Designing a minibinder against a nucleoside diphosphate kinase regulator

The surface the binder covers on this Erythrobacteraceae nucleoside diphosphate kinase regulator is made of strands and short helical segments, with aromatic and aliphatic side chains bordered by loops that carry both positive and negative charge. The binder is a helical chain of 68 residues.

Target: MSNADQSRPAIHLLDSEADRIADLAYMSKAKAPQAAARLIEEIDRAQIHTSDSLPDDVVTMLSEVDFIDENSGTSRSVTLVWPSEANIDEGRLSILSLVGSGLIGMQQGSSIEWPDRSDTPHILRIEKVSQPARPATEGDNSL

Starting binder: MSRKEMRRIMREIFREVQRENPGESDKALVRKFARRLKKEGNDDFNWILTVMSDEELLKYLKSLVARQ

All structures and binding changes here are computed from predicted interfaces, not measured. Each mutant is built on the best design so far and compared with it. We begin with a design that has no reliable predicted position on the target.

1. Were the binder to take on A34V+W47F+T50G, the predicted result would be better binding. A defined interface appears, with binder V34 against target R117 and F47 nestled among target F67, R76, V78 and V99. Binder G50, in helix 3, makes a backbone hydrogen bond to target L98, an approach that losing the side chain may permit. No swap can be credited alone, and all three carry forward.

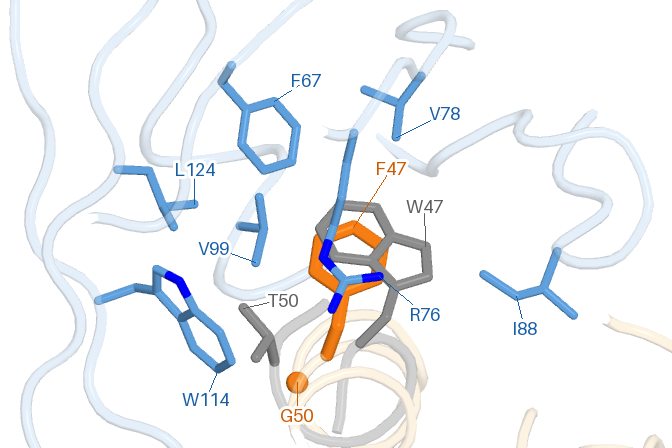
W47F and T50G near target F67, R76, V78 and V99, with old side chains gray, new ones orange and target residues blue. Throughout, dashed lines are the polar contacts of just the one model drawn; the text goes by what most predictions agree on, which may be fewer bonds.

2. The D43P+Y60K mutant is predicted to perform worse, and no longer docks convincingly. Binder D43 had a salt bridge to target R76 and a hydrogen bond to S72, though it sat near the like-charged D69. Binder Y60, in helix 4, lay against target I88 and D89 and hydrogen-bonded to the latter. Either loss could be responsible.

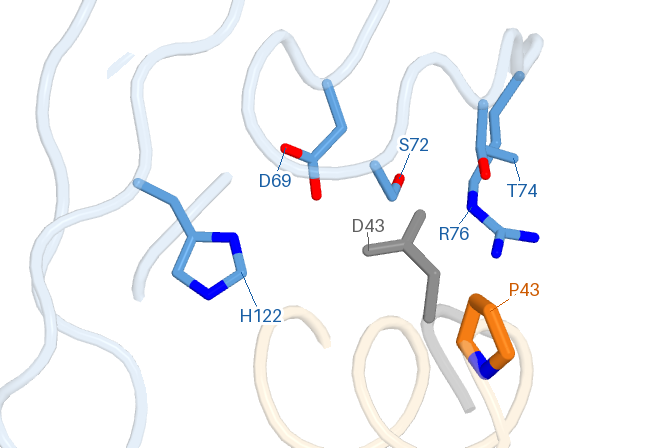
D43P with target D69, S72, T74 and R76.

3. So here's the deal with S53A+D54Q: it is expected to bind worse, with no dependable placement. Binder S53, in the loop before helix 4, only grazed target R117, whereas D54 formed a salt bridge with it. Neutralizing that acid is the likelier cause, though the swaps are not separated.

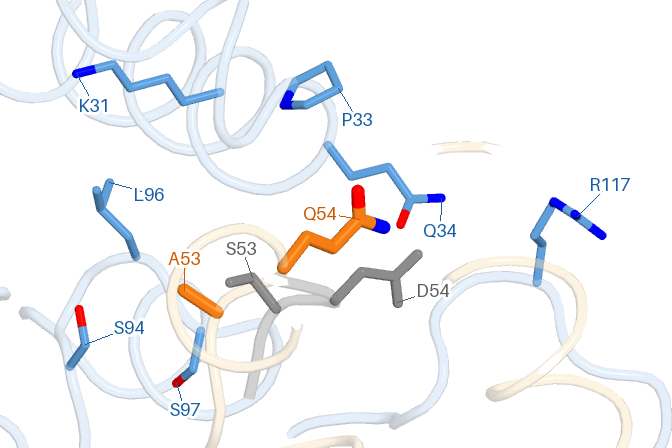
S53A and D54Q near target L96, S97 and R117.

4. With F47L+L49Q, predicted binding stays put. Binder L47 keeps target F67 and R76 but loses V78 and V99, while Q49 adds hydrogen bonds to target R117 and leans on D116. The whole binder shifts, gaining contacts with target T120 and H122 and losing the bridge from its R7 to target D89. Gains may offset losses, and neither swap is kept.

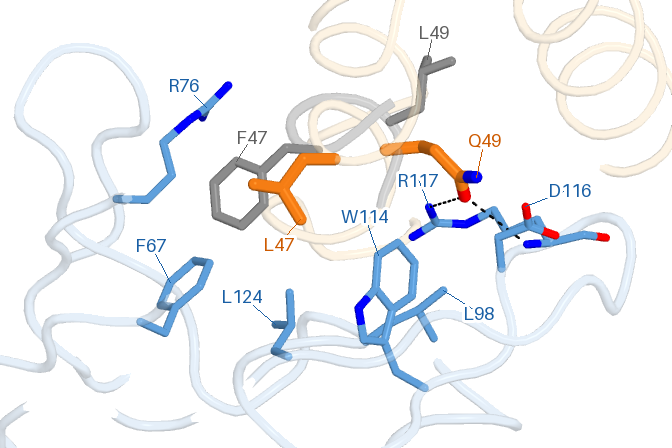
F47L and L49Q near target F67, R76, D116 and R117.

5. For N46S+F47Y+E56N, computed affinity decreases and the binding mode becomes uncertain. Binder N46 and E56 only brushed target W114 and S94, respectively, while F47 was well surrounded. I suspect the tyrosine hydroxyl is unwelcome beside the target's valines, but the other swaps may contribute.

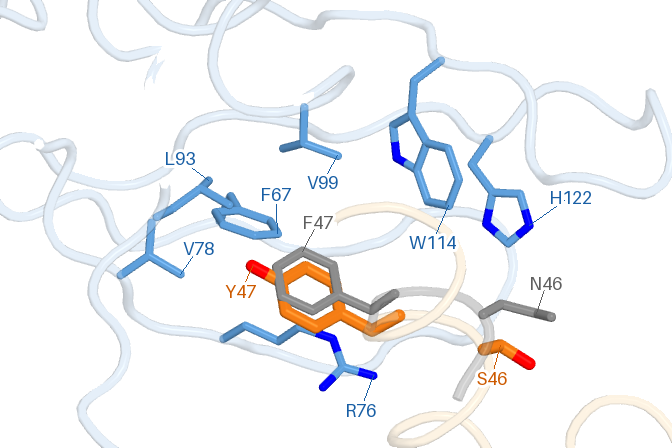
F47Y and N46S near target F67, V78, V99 and W114.

6. Were the binder to take on R7I, we would expect a loss of binding. R7, in helix 1, made a salt bridge with target D89. Isoleucine offers that carboxylate no partner, and the complex can no longer be placed with confidence, which suggests that a positive charge matters here.

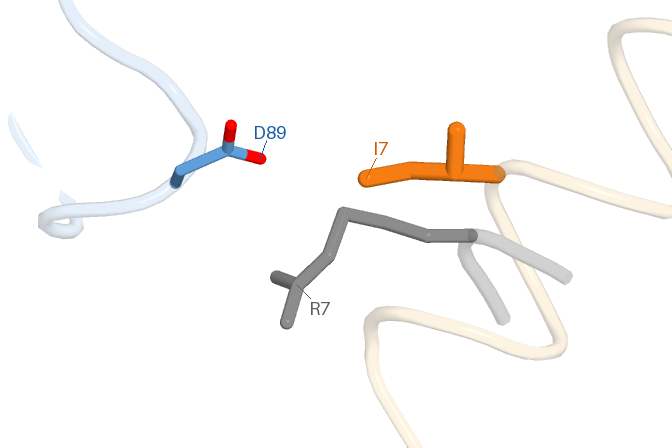
R7I with target D89.

7. The D43P+V51A mutant is predicted to perform on par with the best design so far and is set aside. Binder P43 gives up the bridge to target R76 but keeps the backbone hydrogen bond and rests against S72. Where binder V51 pressed on target I88, L93 and V99, alanine only skims them, and G50 gains a backbone bond to V99. Proline is tolerated in this setting, which points toward Y60K as the trouble in mutant 2.

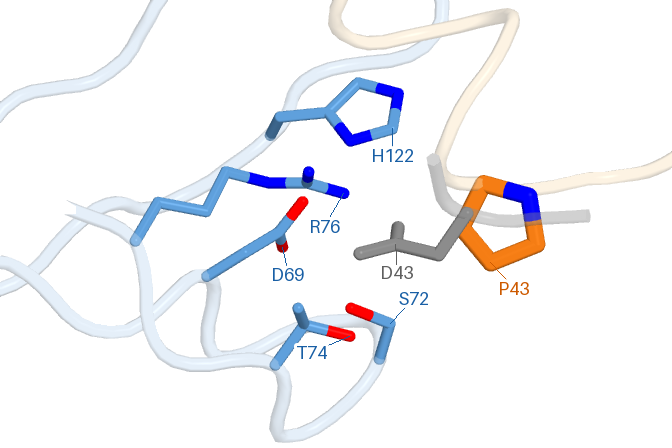
D43P beside target S72, T74 and R76.

8. Here's the deal with K38M: it is predicted to bind better, and it carries forward. In helix 2, the lysine's hydrogen bond to target S118 gives way to light methionine contacts with D116, R117 and S118. Binder R3 also gains a hydrogen bond to the backbone of target D89. Removing a positive charge near target R117 may help, since the new contacts alone explain little.

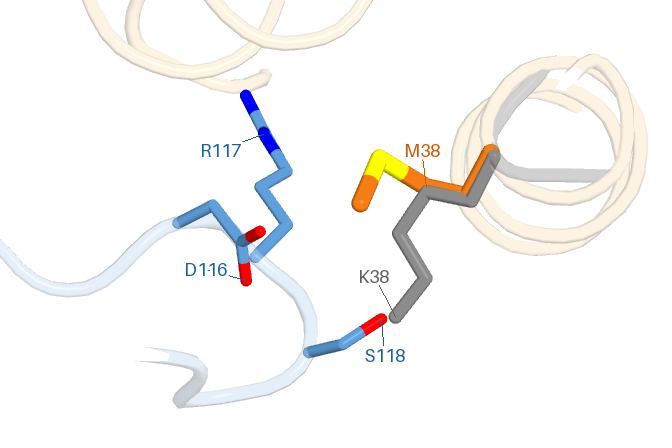
K38M with target D116, R117 and S118.

9. With F47L alone, predicted binding goes down sharply. Leucine again keeps target F67 and R76 but misses V78 and V99, and binder D43 loses hydrogen bonds to target T74 and R76. The ring seems to fill this patch better than leucine can. In mutant 4, Q49 and the shifted placement may have masked that deficit.

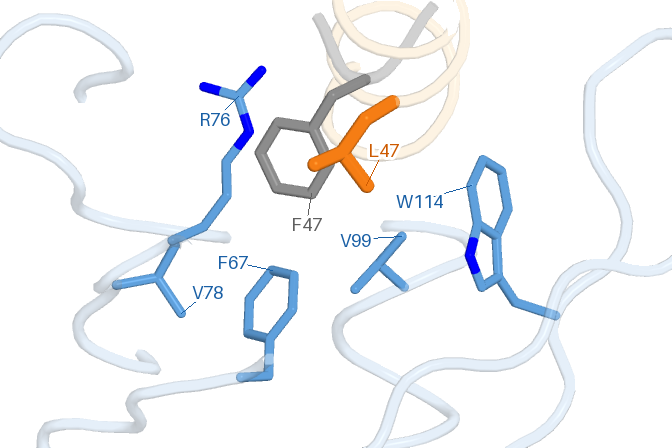
F47L among target F67, R76, V78 and V99.

10. For F47L+E55D, computed affinity falls far below the best design so far. Binder D55 forms a salt bridge with target K31, which the glutamate hardly reached. Binder L47 still misses the target's valines, however, and the added ion pair does not appear to make up for that.

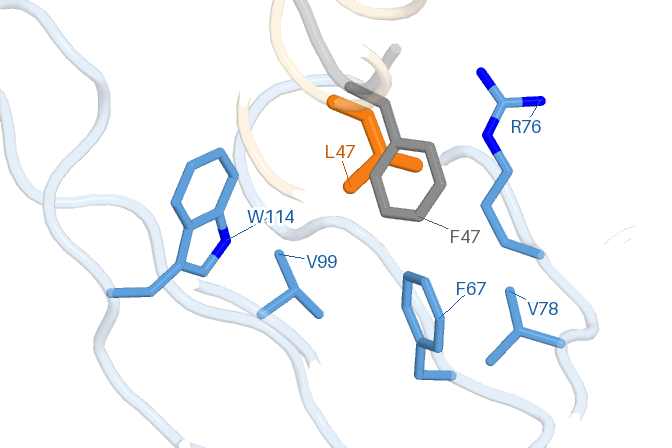
F47L with target F67, V78, V99 and W114.

11. Were the binder to take on R3N+E55D, predicted binding would hardly change. Binder R3 hydrogen-bonded to the backbone of target I88 and D89, while the shorter asparagine only brushes D89. This time binder D55 finds no lasting partner. Binder M38 settles closer to target R117 and S118, perhaps compensating. The swaps are not kept.

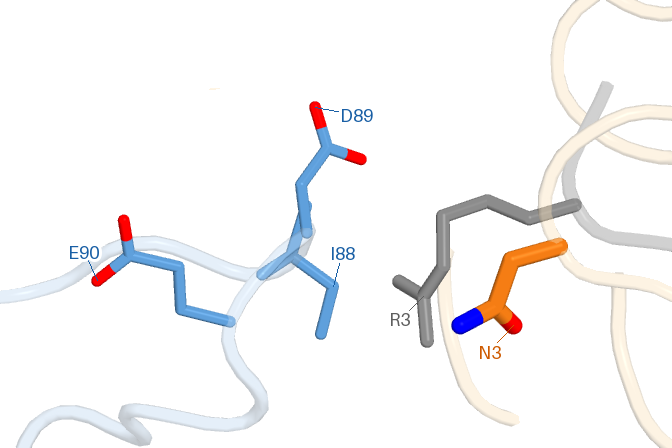
R3N near target I88, D89 and E90.

12. The M38K+V51N mutant is predicted to perform worse. The restored binder K38 makes no steady contact, and V34 and L49 lose their packing against target R117. Binder N51 hydrogen-bonds to the backbone of target L98 and V99, but places a polar amide beside L93 and V99. Undoing the favorable K38M could itself explain the decline, so the asparagine's share is unclear.

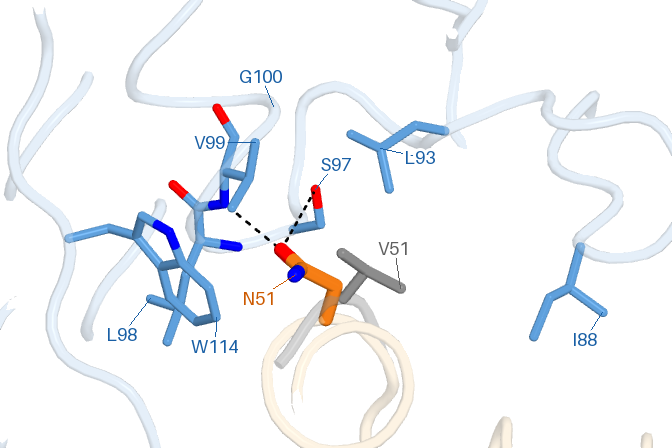
V51N among target L93, S97, L98 and V99.

13. And here's the deal with V51A+S53T: it is expected to bind far better. Binder A51 keeps target L93 and releases V99, while G50 gains backbone hydrogen bonds to target L98 and V99. Binder T53 lies against target L96, where serine only grazed R117, and E56 meets target A86. Plausibly the alanine lets helix 3 sit closer while threonine's methyl adds nonpolar contact. V51A brought no net gain alongside D43P, so the credit stays with this pair, and both carry forward.

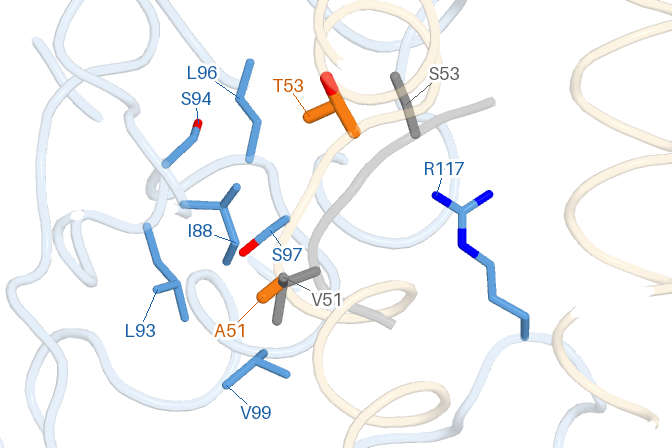
V51A and S53T near target L93, L96, S97 and V99.

14. With V34Q+L49Q+A51I, predicted binding goes down a long way. Binder Q34 and Q49 both contact target R117, and I51 reaches I88, L93 and V99. Yet binder F47 loses target V99, and the backbone bonds from binder positions 49 and 52 to target R117 disappear. Isoleucine may wedge the surfaces apart, though the glutamines cannot be excluded.

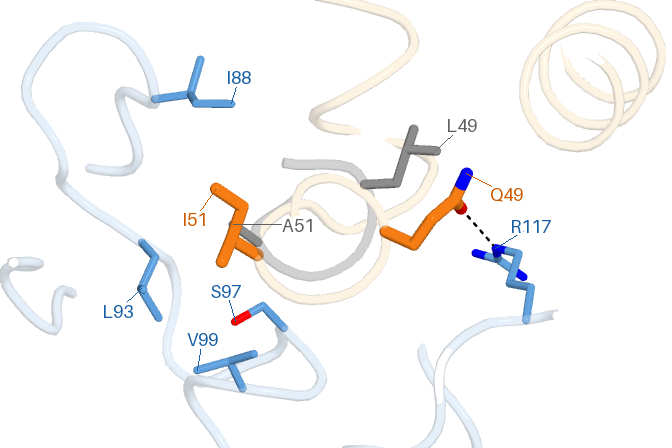
A51I and L49Q near target I88, L93, V99 and R117.

15. For E55D alone, computed affinity roughly matches the best design so far. Binder E55 now bridges to target K31, and aspartate does the same, although binder I48 loses touch with target I88. The acid's length seems to matter little, and glutamate stays.

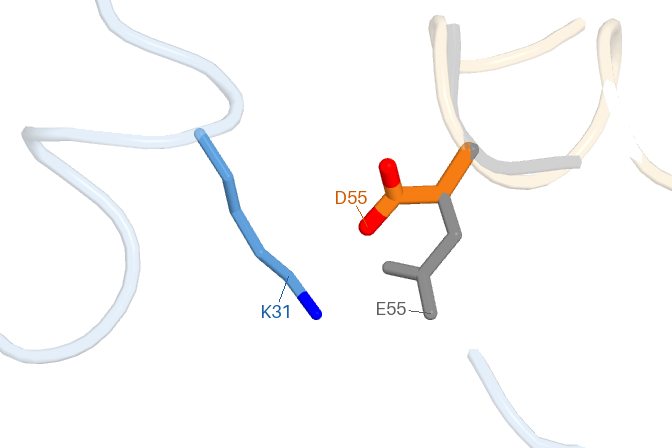
E55D with target K31.

16. Were the binder to take on R7K+N46T, the predicted result would be an improvement in binding. Binder K7 preserves the bridge to target D89 that isoleucine could not make. Binder T46 sits against target D116, where asparagine only skimmed W114 and D116, and M38 closes on D116 too. Tighter packing there is a plausible cause, but the swaps are not tested apart. Both carry forward.

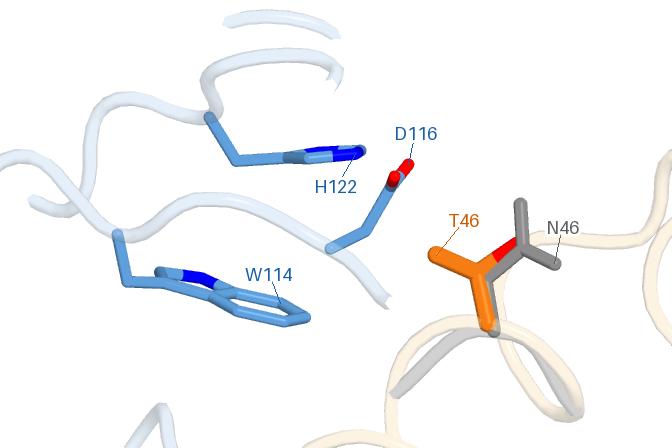
N46T near target W114, D116 and H122.

17. The E56V mutant is predicted to perform on par with the best design so far. Valine rests against target A86 as glutamate did, so the charge seems dispensable. Elsewhere, binder D43 loses its hydrogen bond to target S72. Glutamate is retained.

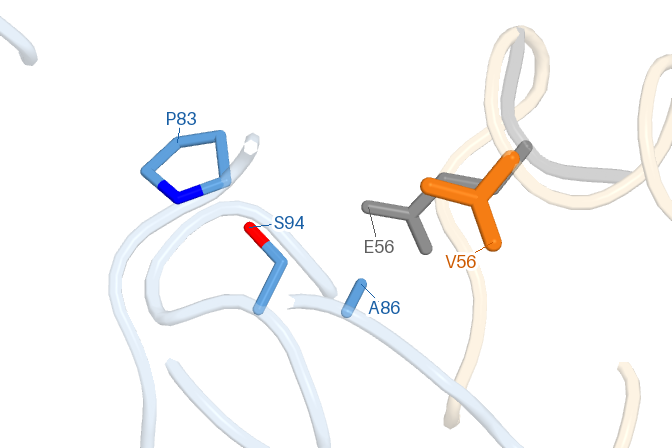
E56V near target P83, A86 and S94.

The best design overall is mutant 16, which differs from the start by R7K+A34V+K38M+N46T+W47F+T50G+V51A+S53T. It has a confidently modelled interface and is predicted to bind far better than the starting design.

Final binder: MSRKEMKRIMREIFREVQRENPGESDKALVRKFVRRLMKEGNDDFTFILGAMTDEELLKYLKSLVARQ

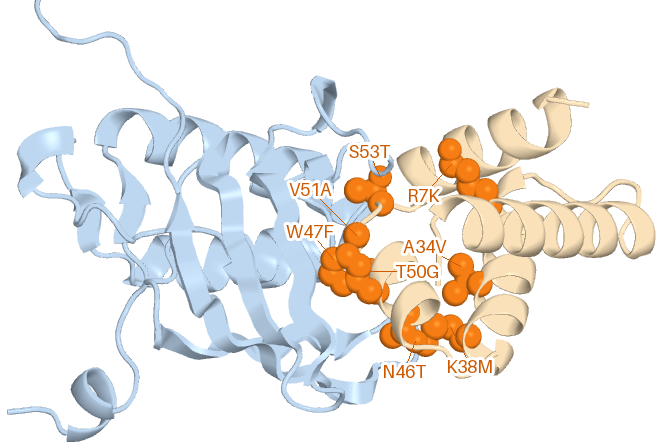
The final complex, with the target pale blue, the binder pale orange and side chains that differ from the start as orange spheres.

What this target wants, as far as the predictions go, is a close fit from binder helix 3 and the loop after it. They favor phenylalanine at 47, spanning target F67, R76, V78 and V99, and glycine at 50, bonding to the backbone of target L98 and V99. Alanine at 51 and threonine at 53 are favored as a pair, against target L93 and L96. Beside target D116 and R117, the preferred binder carries V34, M38 and T46, with the backbone of L49 and M52 bonding to R117.

Around that core, the predictions favor a positive side chain at binder position 7 for target D89, and probably an acid at 54 for target R117 and tyrosine at 60 against target I88 and D89. Binder positions 3, 43, 55 and 56 look more forgiving. They argue against leucine at 47, isoleucine at 7 and lysine at 38. Tyrosine at 47 and bulky or polar residues at 51 also look best avoided, though that evidence comes only from combined swaps.